# Redesigning a nanobody against an ArsR-type helix-turn-helix domain

The target is an HTH ArsR-type domain-containing protein from Bacteria candidate phyla, and the sequence may cover just one of its domains. The binder is a 119-residue nanobody (VHH), numbered sequentially along the chain rather than by an antibody scheme. All structures and binding outcomes here are computer predictions, not measurements.

Target sequence: MDIKNVKTLERVFKGVGNHNRIRILLLISEKPAITLDEIVKVMKANYYTIAEHVNRLKSAGLIIKKYQGRFVGHSLSPYGEKMVKILKGFIG

Starting design: QVKLQESGGGLVQPGGSLRLSCASSVPLSTLLIVGWYRQAPGKQRELVAGILVNGFTRYADSVKGRFTISRDDAKNTVFLQMNSLTTEDTAVYYCNAIKPVERDFIYYWGQGTQVTVSS

This is the structural model for those sequences.
């Protein structure tokens, strides 16, 4: 197994090991291209805390940036779509 | 590559208790979700309970309050404590695990253990 693949797998487990990151991931699935500011408003939490959660989801390969003019939104990657499907089945 | 071995099934009277075990050939920390499913004769396989790698649990409505899922990382084992059993709980119980791999997820199933609730 490639060393890069091992590090990616570790990041996936860290990404979904936090309940707030799971909530953010599900929020992104429902509102494609959602901006960081919009996530902060929905989560009602500190900006820098949310930014860190979003960075960890991106590092896990679960989300990607979507550019809409000057705004940077967030959407699920193909891997993130599979993860959300699994999590939604689990959560019910 | 992941092997799951269920145990603890058997015959029990209504109102009784059983504890199912699912032993994993790999550390539980490498599994995203470990869950228990059941299938009664003539019915579809249904989720009973699941536990996420972060410890978050989920239960089917029909078992909520009676069943408890737990994990012991040192033993690589997930447990299902089943209390207040009724004949409606009679089924083959399967352990299931979801393992993340590069850009995908692999599902593993145990062979199942029979639980029979009858007077």
């Amino acid at each position: 197994m490639d060393i890069k693949n091992v590090k990616t797998l570790e990041r996936v487990f860290k990404g979904v090991g936090n309940h707030n990151r799971i909530r953010i991931l599900l929020l992104i699935s429902e509102k494609p291209a959602i901006t960081l500011d919009e996530i902060v408003k929905v989560m009602k939490a500190n900006y820098y805390t949310i930014a860190e959660h979003v960075n960890r989801l991106k590092s896990a390969g679960l989300i990607i940036k979507k550019y809409q003019g000057r705004f940077v939104g967030h959407s699920l990657s193909p891997y993130g779509e599979k993860m959300v499907k699994i999590l939604k089945g689990f959560i019910g | 590559q992941v092997k799951l071995q269920e145990s603890g099934g058997g015959l029990v009277q209504p109102g009784g208790s059983l504890r199912l075990s699912c032993a994993s050939s790999v550390p539980l920390s490498t599994l995203l979700i470990v869950g228990w499913y059941r299938q009664a004769p003539g019915k579809q396989r249904e989720l009973v309970a699941g536990i996420l790698v972060n410890g978050f649990t989920r239960y089917a409505d029909s078992v909520k309050g009676r069943f408890t899922i737990s994990r012991d990382d040192a033993k690589n084992t997930v447990f299902l404590q089943m209390n207040s059993l009724t004949t409606e709980d009679t089924a083959v119980y399967y352990c299931n695990a979801i393992k993340p791999v590069e850009r995908d997820f692999i599902y593993y199933w145990g062979q199942g253990t029979q639980v029979t609730v009858s007077s």

The starting design lies across a largely helical, nonpolar surface of the target. In CDR1, L32 rests on target M83 and I33 on target F90. CDR2 gathers L52, F56 and R58 around target F90, with R58 also reaching I91, while V53 meets target F13 and N54 meets target G17.

In CDR3, I98 touches target I86, P100 covers target V12 and F13, and F105 sits against target Y79, K82, M83 and I86. The backbones of binder V101 and R103 hydrogen-bond to target Y79 and K82, respectively, and binder D104 forms a salt bridge with that lysine.

All replacements are in the binder. Each variant is built on and compared with the template, the best design so far, which at first is the starting design.

## 1. L32G/V101Q/F105L

Together, these replacements are predicted to be severely damaging. The variant has no reliable pose, so only the old contacts can guide interpretation. Glycine removes the CDR1 side chain that rested on target M83, and leucine replaces the CDR3 ring lying against target Y79, K82, M83 and I86. Thinning both contacts to M83 could undermine the patch, although V101Q may contribute too. The template stays.

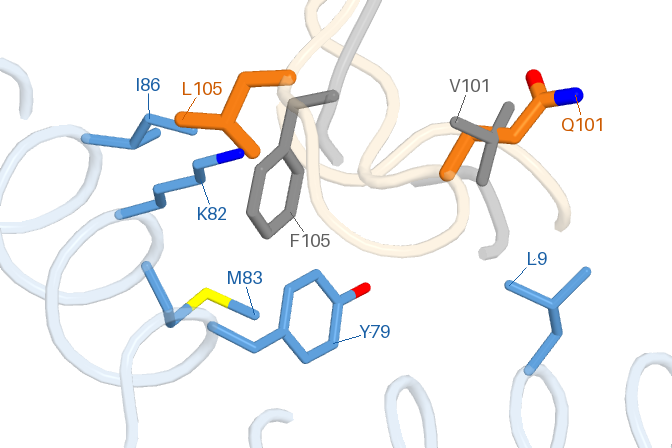
F105L and V101Q laid onto the template's pose near target Y79, K82, M83 and I86, with old side chains gray, new ones orange and target residues blue. Here and below, any dashes link polar atoms that lie close in one sampled model; the description keeps to bonds found in a majority of the models.

## 2. S29D

S29D is predicted to be neutral. This CDR1 position only grazes target F13, whether it holds serine or aspartate. The new charge apparently lies too far out to find a partner or disturb the nonpolar surface, and serine is retained.

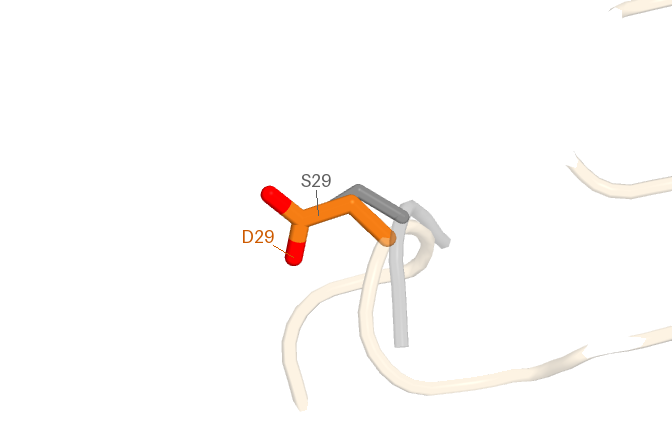
S29D, with no target residue close enough to be drawn.

## 3. N54W/V101I

The pair is predicted to be tolerated, with no clear gain. In CDR2, N54 touches target G17, and tryptophan extends that contact to V16 and I22. In CDR3, I101 preserves the hydrogen bond to target Y79, as one might expect of a bond made by the backbone. The wider contact does not translate into better predicted binding, so neither replacement is kept.

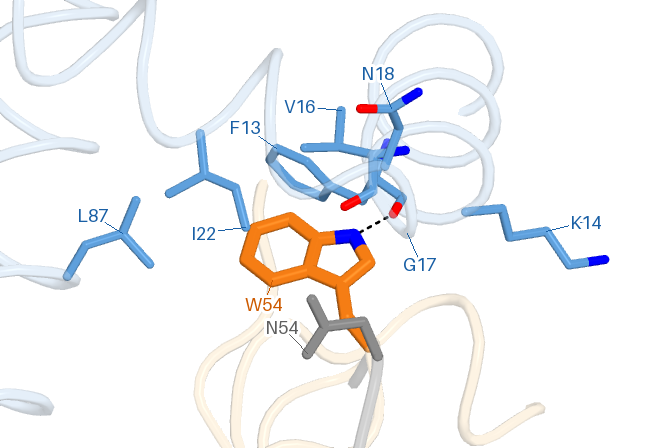
N54W beside target V16, G17, I22 and their neighbours.

## 4. S29Y/L32P/G50A

This combination is predicted to impair binding. Binder Y29 remains marginal to target F13, while P32 leaves target M83 and settles on F13, which binder P100 no longer touches. In CDR2, A50 presses on target F90 where glycine hardly reached it. The lost M83 contact, proline's constraint on CDR1 and crowding at position 50 are all possible causes. The template is unchanged.

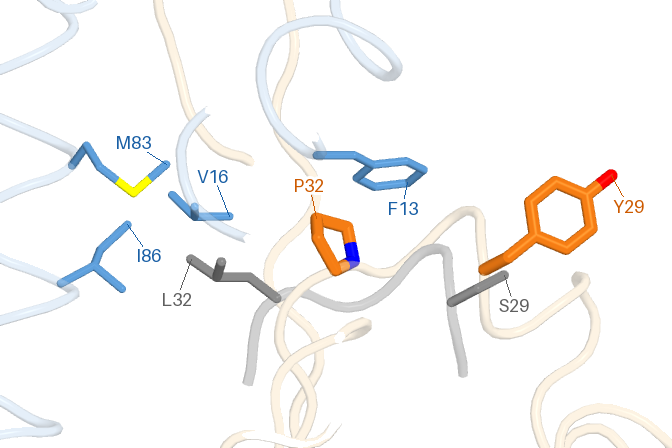
L32P and S29Y with target F13, V16, M83 and I86.

## 5. P100W/D104Q

These two CDR3 replacements are predicted to be highly deleterious, and no dependable pose emerges. In the template, compact P100 fits against target V12 and F13, and D104 pairs with target K82. Tryptophan adds bulk and removes proline's backbone restraint, while uncharged glutamine cannot form a salt bridge. Either could explain the result, and both are dropped.

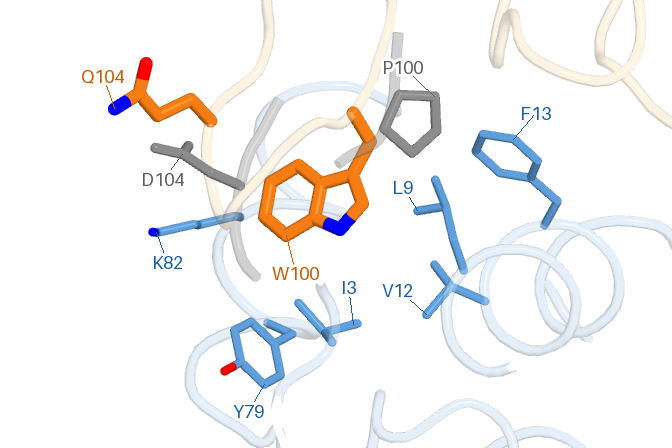
P100W and D104Q with target L9, V12, F13, Y79 and K82.

## 6. G50V

On its own, G50V is predicted to be harmful. Valine lies against target F90, which glycine only skims, and framework residue L47 of the binder comes into contact with that ring too. Since the added contact brings a worse prediction, the branched side chain probably takes up room that F90 needs to seat well. Glycine stays.

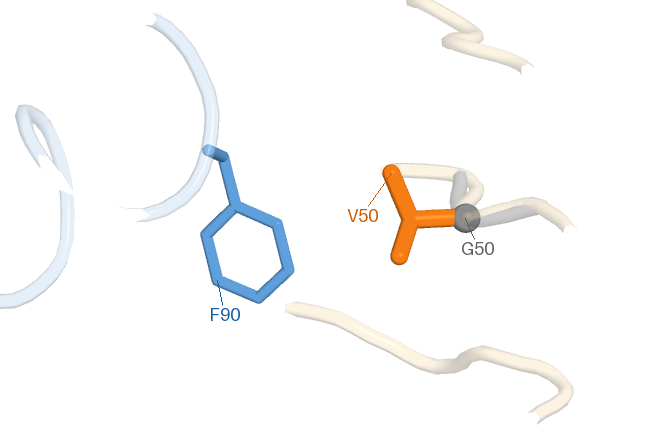
G50V beside target F90, with the old binder laid onto the new pose.

## 7. L52M/R103G

This variant is predicted to improve binding. In CDR2, L52 rests on target F90, whereas methionine also reaches V16 and L87. Its longer, flexible side chain seems suited to the nonpolar space among them. In CDR3, G103 maintains the backbone hydrogen bond to target K82, and binder P100 gains contact with target L9.

Removing a positive charge near K82 may also help, so the gain cannot be assigned to one replacement. Both enter the new template.

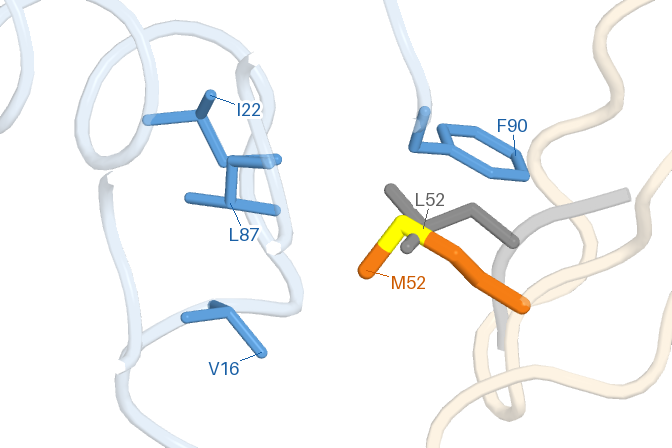
L52M among target V16, I22, L87 and F90.

## 8. S29T

S29T is predicted to leave binding essentially unchanged. Threonine, like serine and aspartate, scarcely reaches target F13. This supports the view that position 29 is peripheral, and the template keeps its serine.

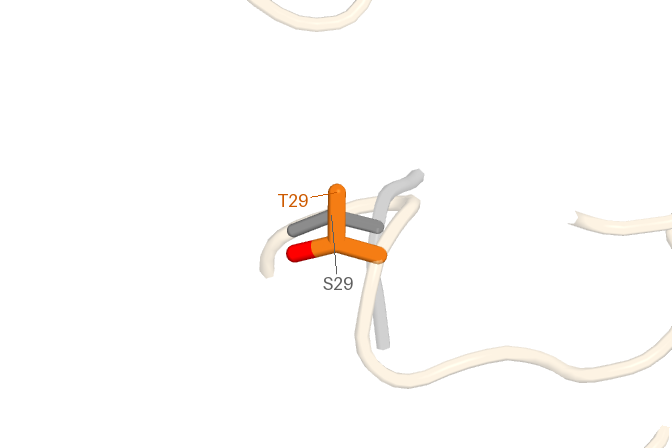
S29T, shown without target residues because none is near enough.

## 9. F56L/R58F/V101Y

The three replacements are predicted to be deleterious as a group. In the current template, binder F56 rests on target H19, a contact that leucine preserves. R58 hydrogen-bonds to the backbone of target F90 and I91; phenylalanine lies against both but cannot supply those bonds.

In CDR3, Y101 loses the backbone bond to target Y79 and merely brushes N5, and the bond from binder G103 to target K82 disappears as well. Binder L47 and I98 gain contact with target F90, but this apparently does not make up for the lost polar anchors. The variant is set aside.

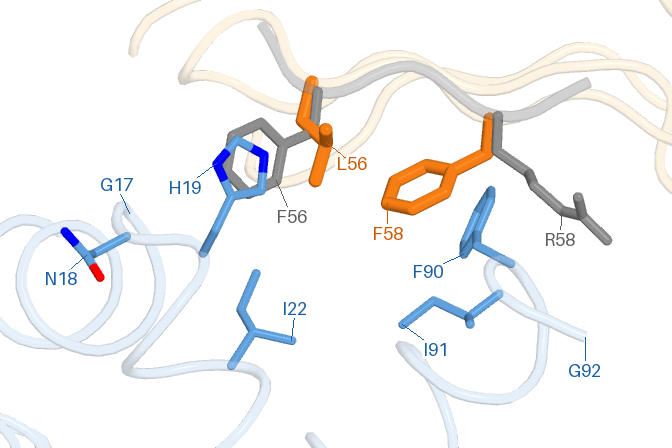
R58F and F56L near target H19, I22, F90 and I91.

## 10. L31F/L32V/R58K

Binding is predicted to suffer with this set. Binder position 31 remains at the fringe of target F13. Its neighbour L32 spans target F13 and M83 in the template, but the shorter valine reaches only F13. Binder K58 keeps the hydrogen bond to the backbone of target I91 and loses the one to F90. Shorter reach at 32 and the loss of arginine's forked donor group are both plausible costs. None of the replacements is carried forward.

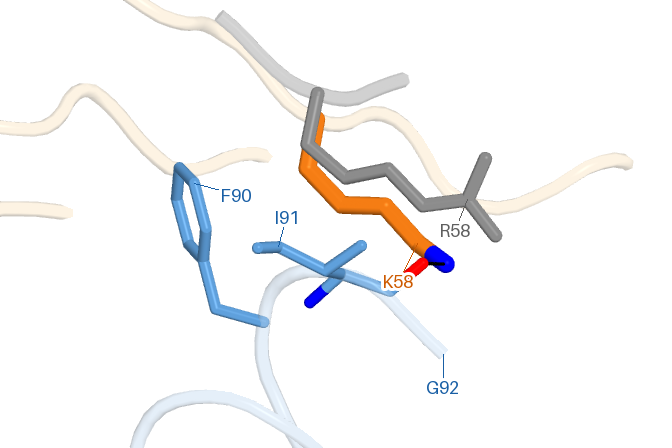
R58K beside target F90, I91 and G92.

## 11. T30W/D104E/F105D

This trio is predicted to impair binding drastically, leaving no trustworthy pose. In the template, T30 of CDR1 lies at the edge of target L9 and F13. D104E retains the charge that pairs with target K82 but lengthens the side chain. F105D is the harshest chemical change, putting a carboxylate where a ring covered target M83 and I86. It is the likeliest cause, though it is not tested alone. The template stands.

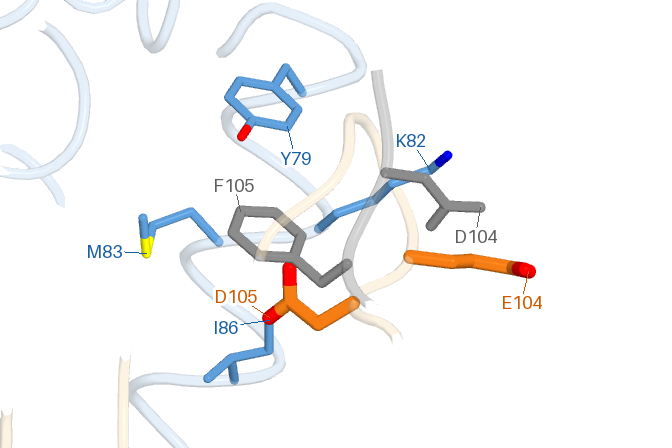
F105D and D104E laid onto the template's pose near target Y79, K82, M83 and I86.

## 12. V53F/T57I/K99R

The combination is predicted to be beneficial. In CDR2, V53 contacts target F13, and phenylalanine spreads across F13, V16 and G17. Because glycine has no side chain, G17 plausibly leaves a shallow surface on which a ring can lie.

Binder position 57 only grazes target F90 before and after. In CDR3, K99 brushes target M1, while R99 has no persistent target contact. The contacts point to F53 as the likely contributor without proving it, and all three replacements join the template.

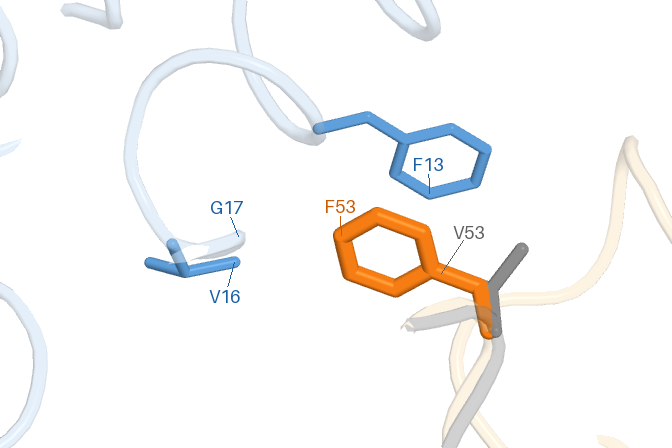
V53F against target F13, V16 and G17.

## 13. G50D/E102D/F105Y

These replacements are predicted to be very harmful, and the variant cannot be placed with confidence. G50D introduces both bulk and charge next to target F90. E102D shortens a CDR3 side chain that skirts target K4, N5 and T8, and F105Y adds a hydroxyl to the ring nestled against target Y79, K82, M83 and I86. Burying either the charge or the hydroxyl could be costly. The template is retained.

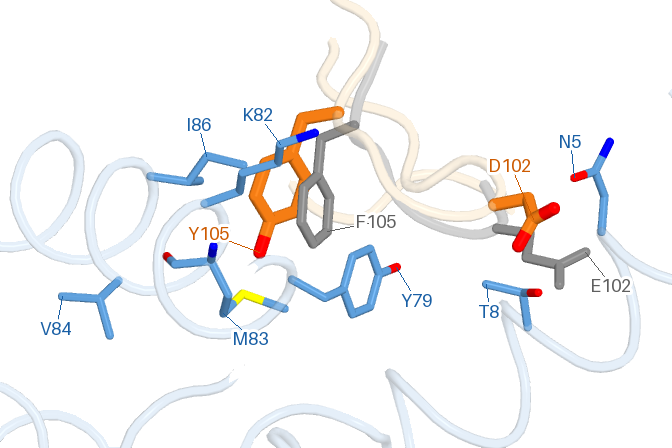
F105Y and E102D laid onto the template's pose, with target N5, T8, Y79, K82, M83 and I86.

## 14. L31M

L31M is predicted to be advantageous. Methionine, like leucine, hardly touches target F13, and binder L32 and P100 both lose their contact with that residue. The contacts therefore do not explain the gain, although a subtle adjustment of CDR1 is conceivable. This variant becomes the template.

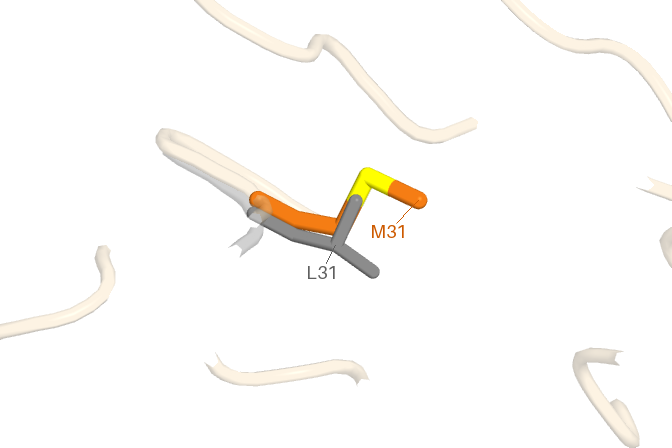
L31M, with no target residue within drawing distance.

## 15. M52L/F53V

Restoring these two starting residues is predicted to be damaging. In this template, M52 touches target I22, L87 and F90, and leucine gives up I22. Valine at 53 keeps target F13 but loses V16 and G17. Binder F56 also comes away from target H19, while P100 regains F13.

The result supports the value of M52 and F53 as a pair, though it does not separate their contributions. Both stay.

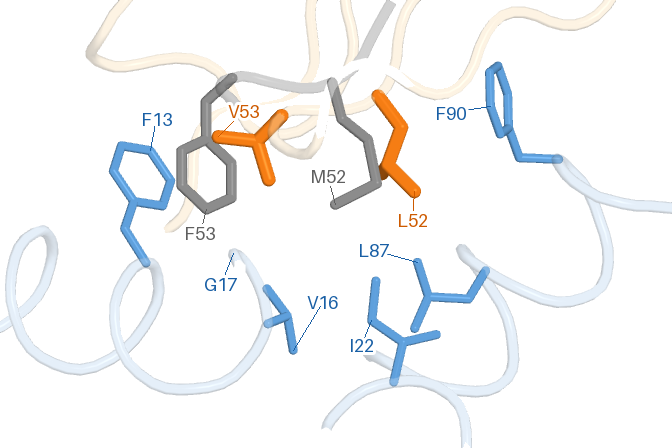
M52L and F53V with target F13, V16, G17, I22, L87 and F90.

## 16. G50N

Asparagine at position 50 is predicted to weaken binding. It presses against target F90, just as alanine and valine do. With a polar and a nonpolar side chain each unfavorable when tried alone, lack of space is the simplest inference. Glycine is kept.

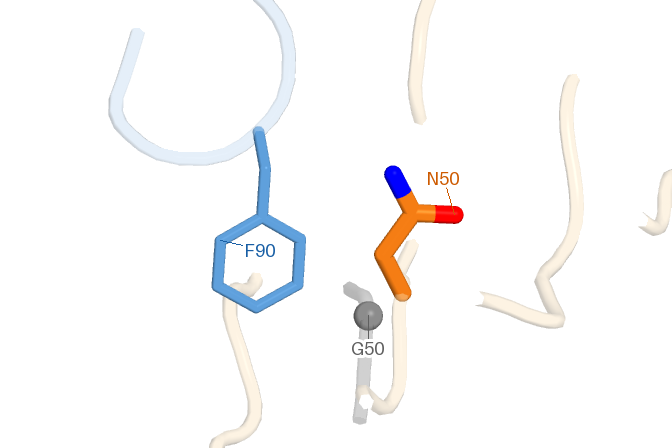
G50N next to target F90.

## The final design

The best design is variant 14, which carries L31M/L52M/V53F/T57I/K99R/R103G. It is predicted to bind far better than the starting design, and its interface is modelled with confidence.

Final design: QVKLQESGGGLVQPGGSLRLSCASSVPLSTMLIVGWYRQAPGKQRELVAGIMFNGFIRYADSVKGRFTISRDDAKNTVFLQMNSLTTEDTAVYYCNAIRPVEGDFIYYWGQGTQVTVSS

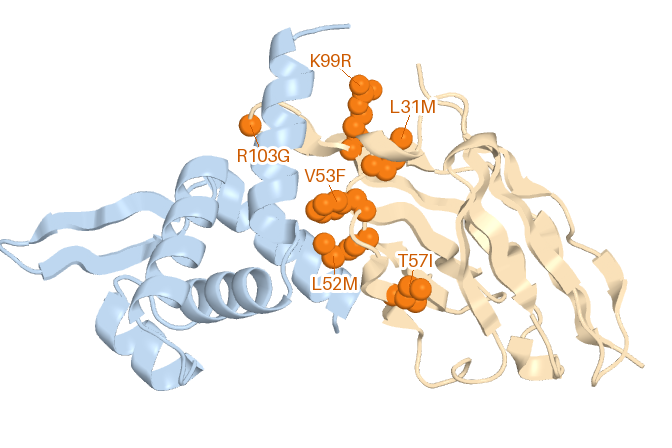
The whole final complex, with the target pale blue, the binder pale orange and the side chains that differ from the start as orange spheres.

## What this target wants from a binder

The predictions favor broad nonpolar coverage from CDR2: a long, flexible M52 reaching target I22, L87 and F90, paired with an aromatic F53 over target F13, V16 and G17. Binder I33 adds contact with target F90, and F56 covers target H19 and I22. Arginine appears to suit position 58, where it can hydrogen-bond to the target's backbone at I91.

Around target M83 and I86, the favored design keeps hydrophobic L32, I98, F105 and Y107. Compact P100 rests on target L9 and V12. The polar anchors of CDR3 are the acidic D104 paired with target K82, backbone bonds from V101 and G103 to target Y79 and K82, and a hydrogen bond from E102 to target T8. Away from the main contacts, methionine is preferred to leucine at 31 for reasons that remain unclear, and position 29 accepts small polar or acidic residues.

The predictions argue against adding a side chain at G50, even one that increases contact. They also counsel caution at L32, R58, P100, D104 and especially F105, since every variant altering these has poorer predicted binding, though always with other replacements present.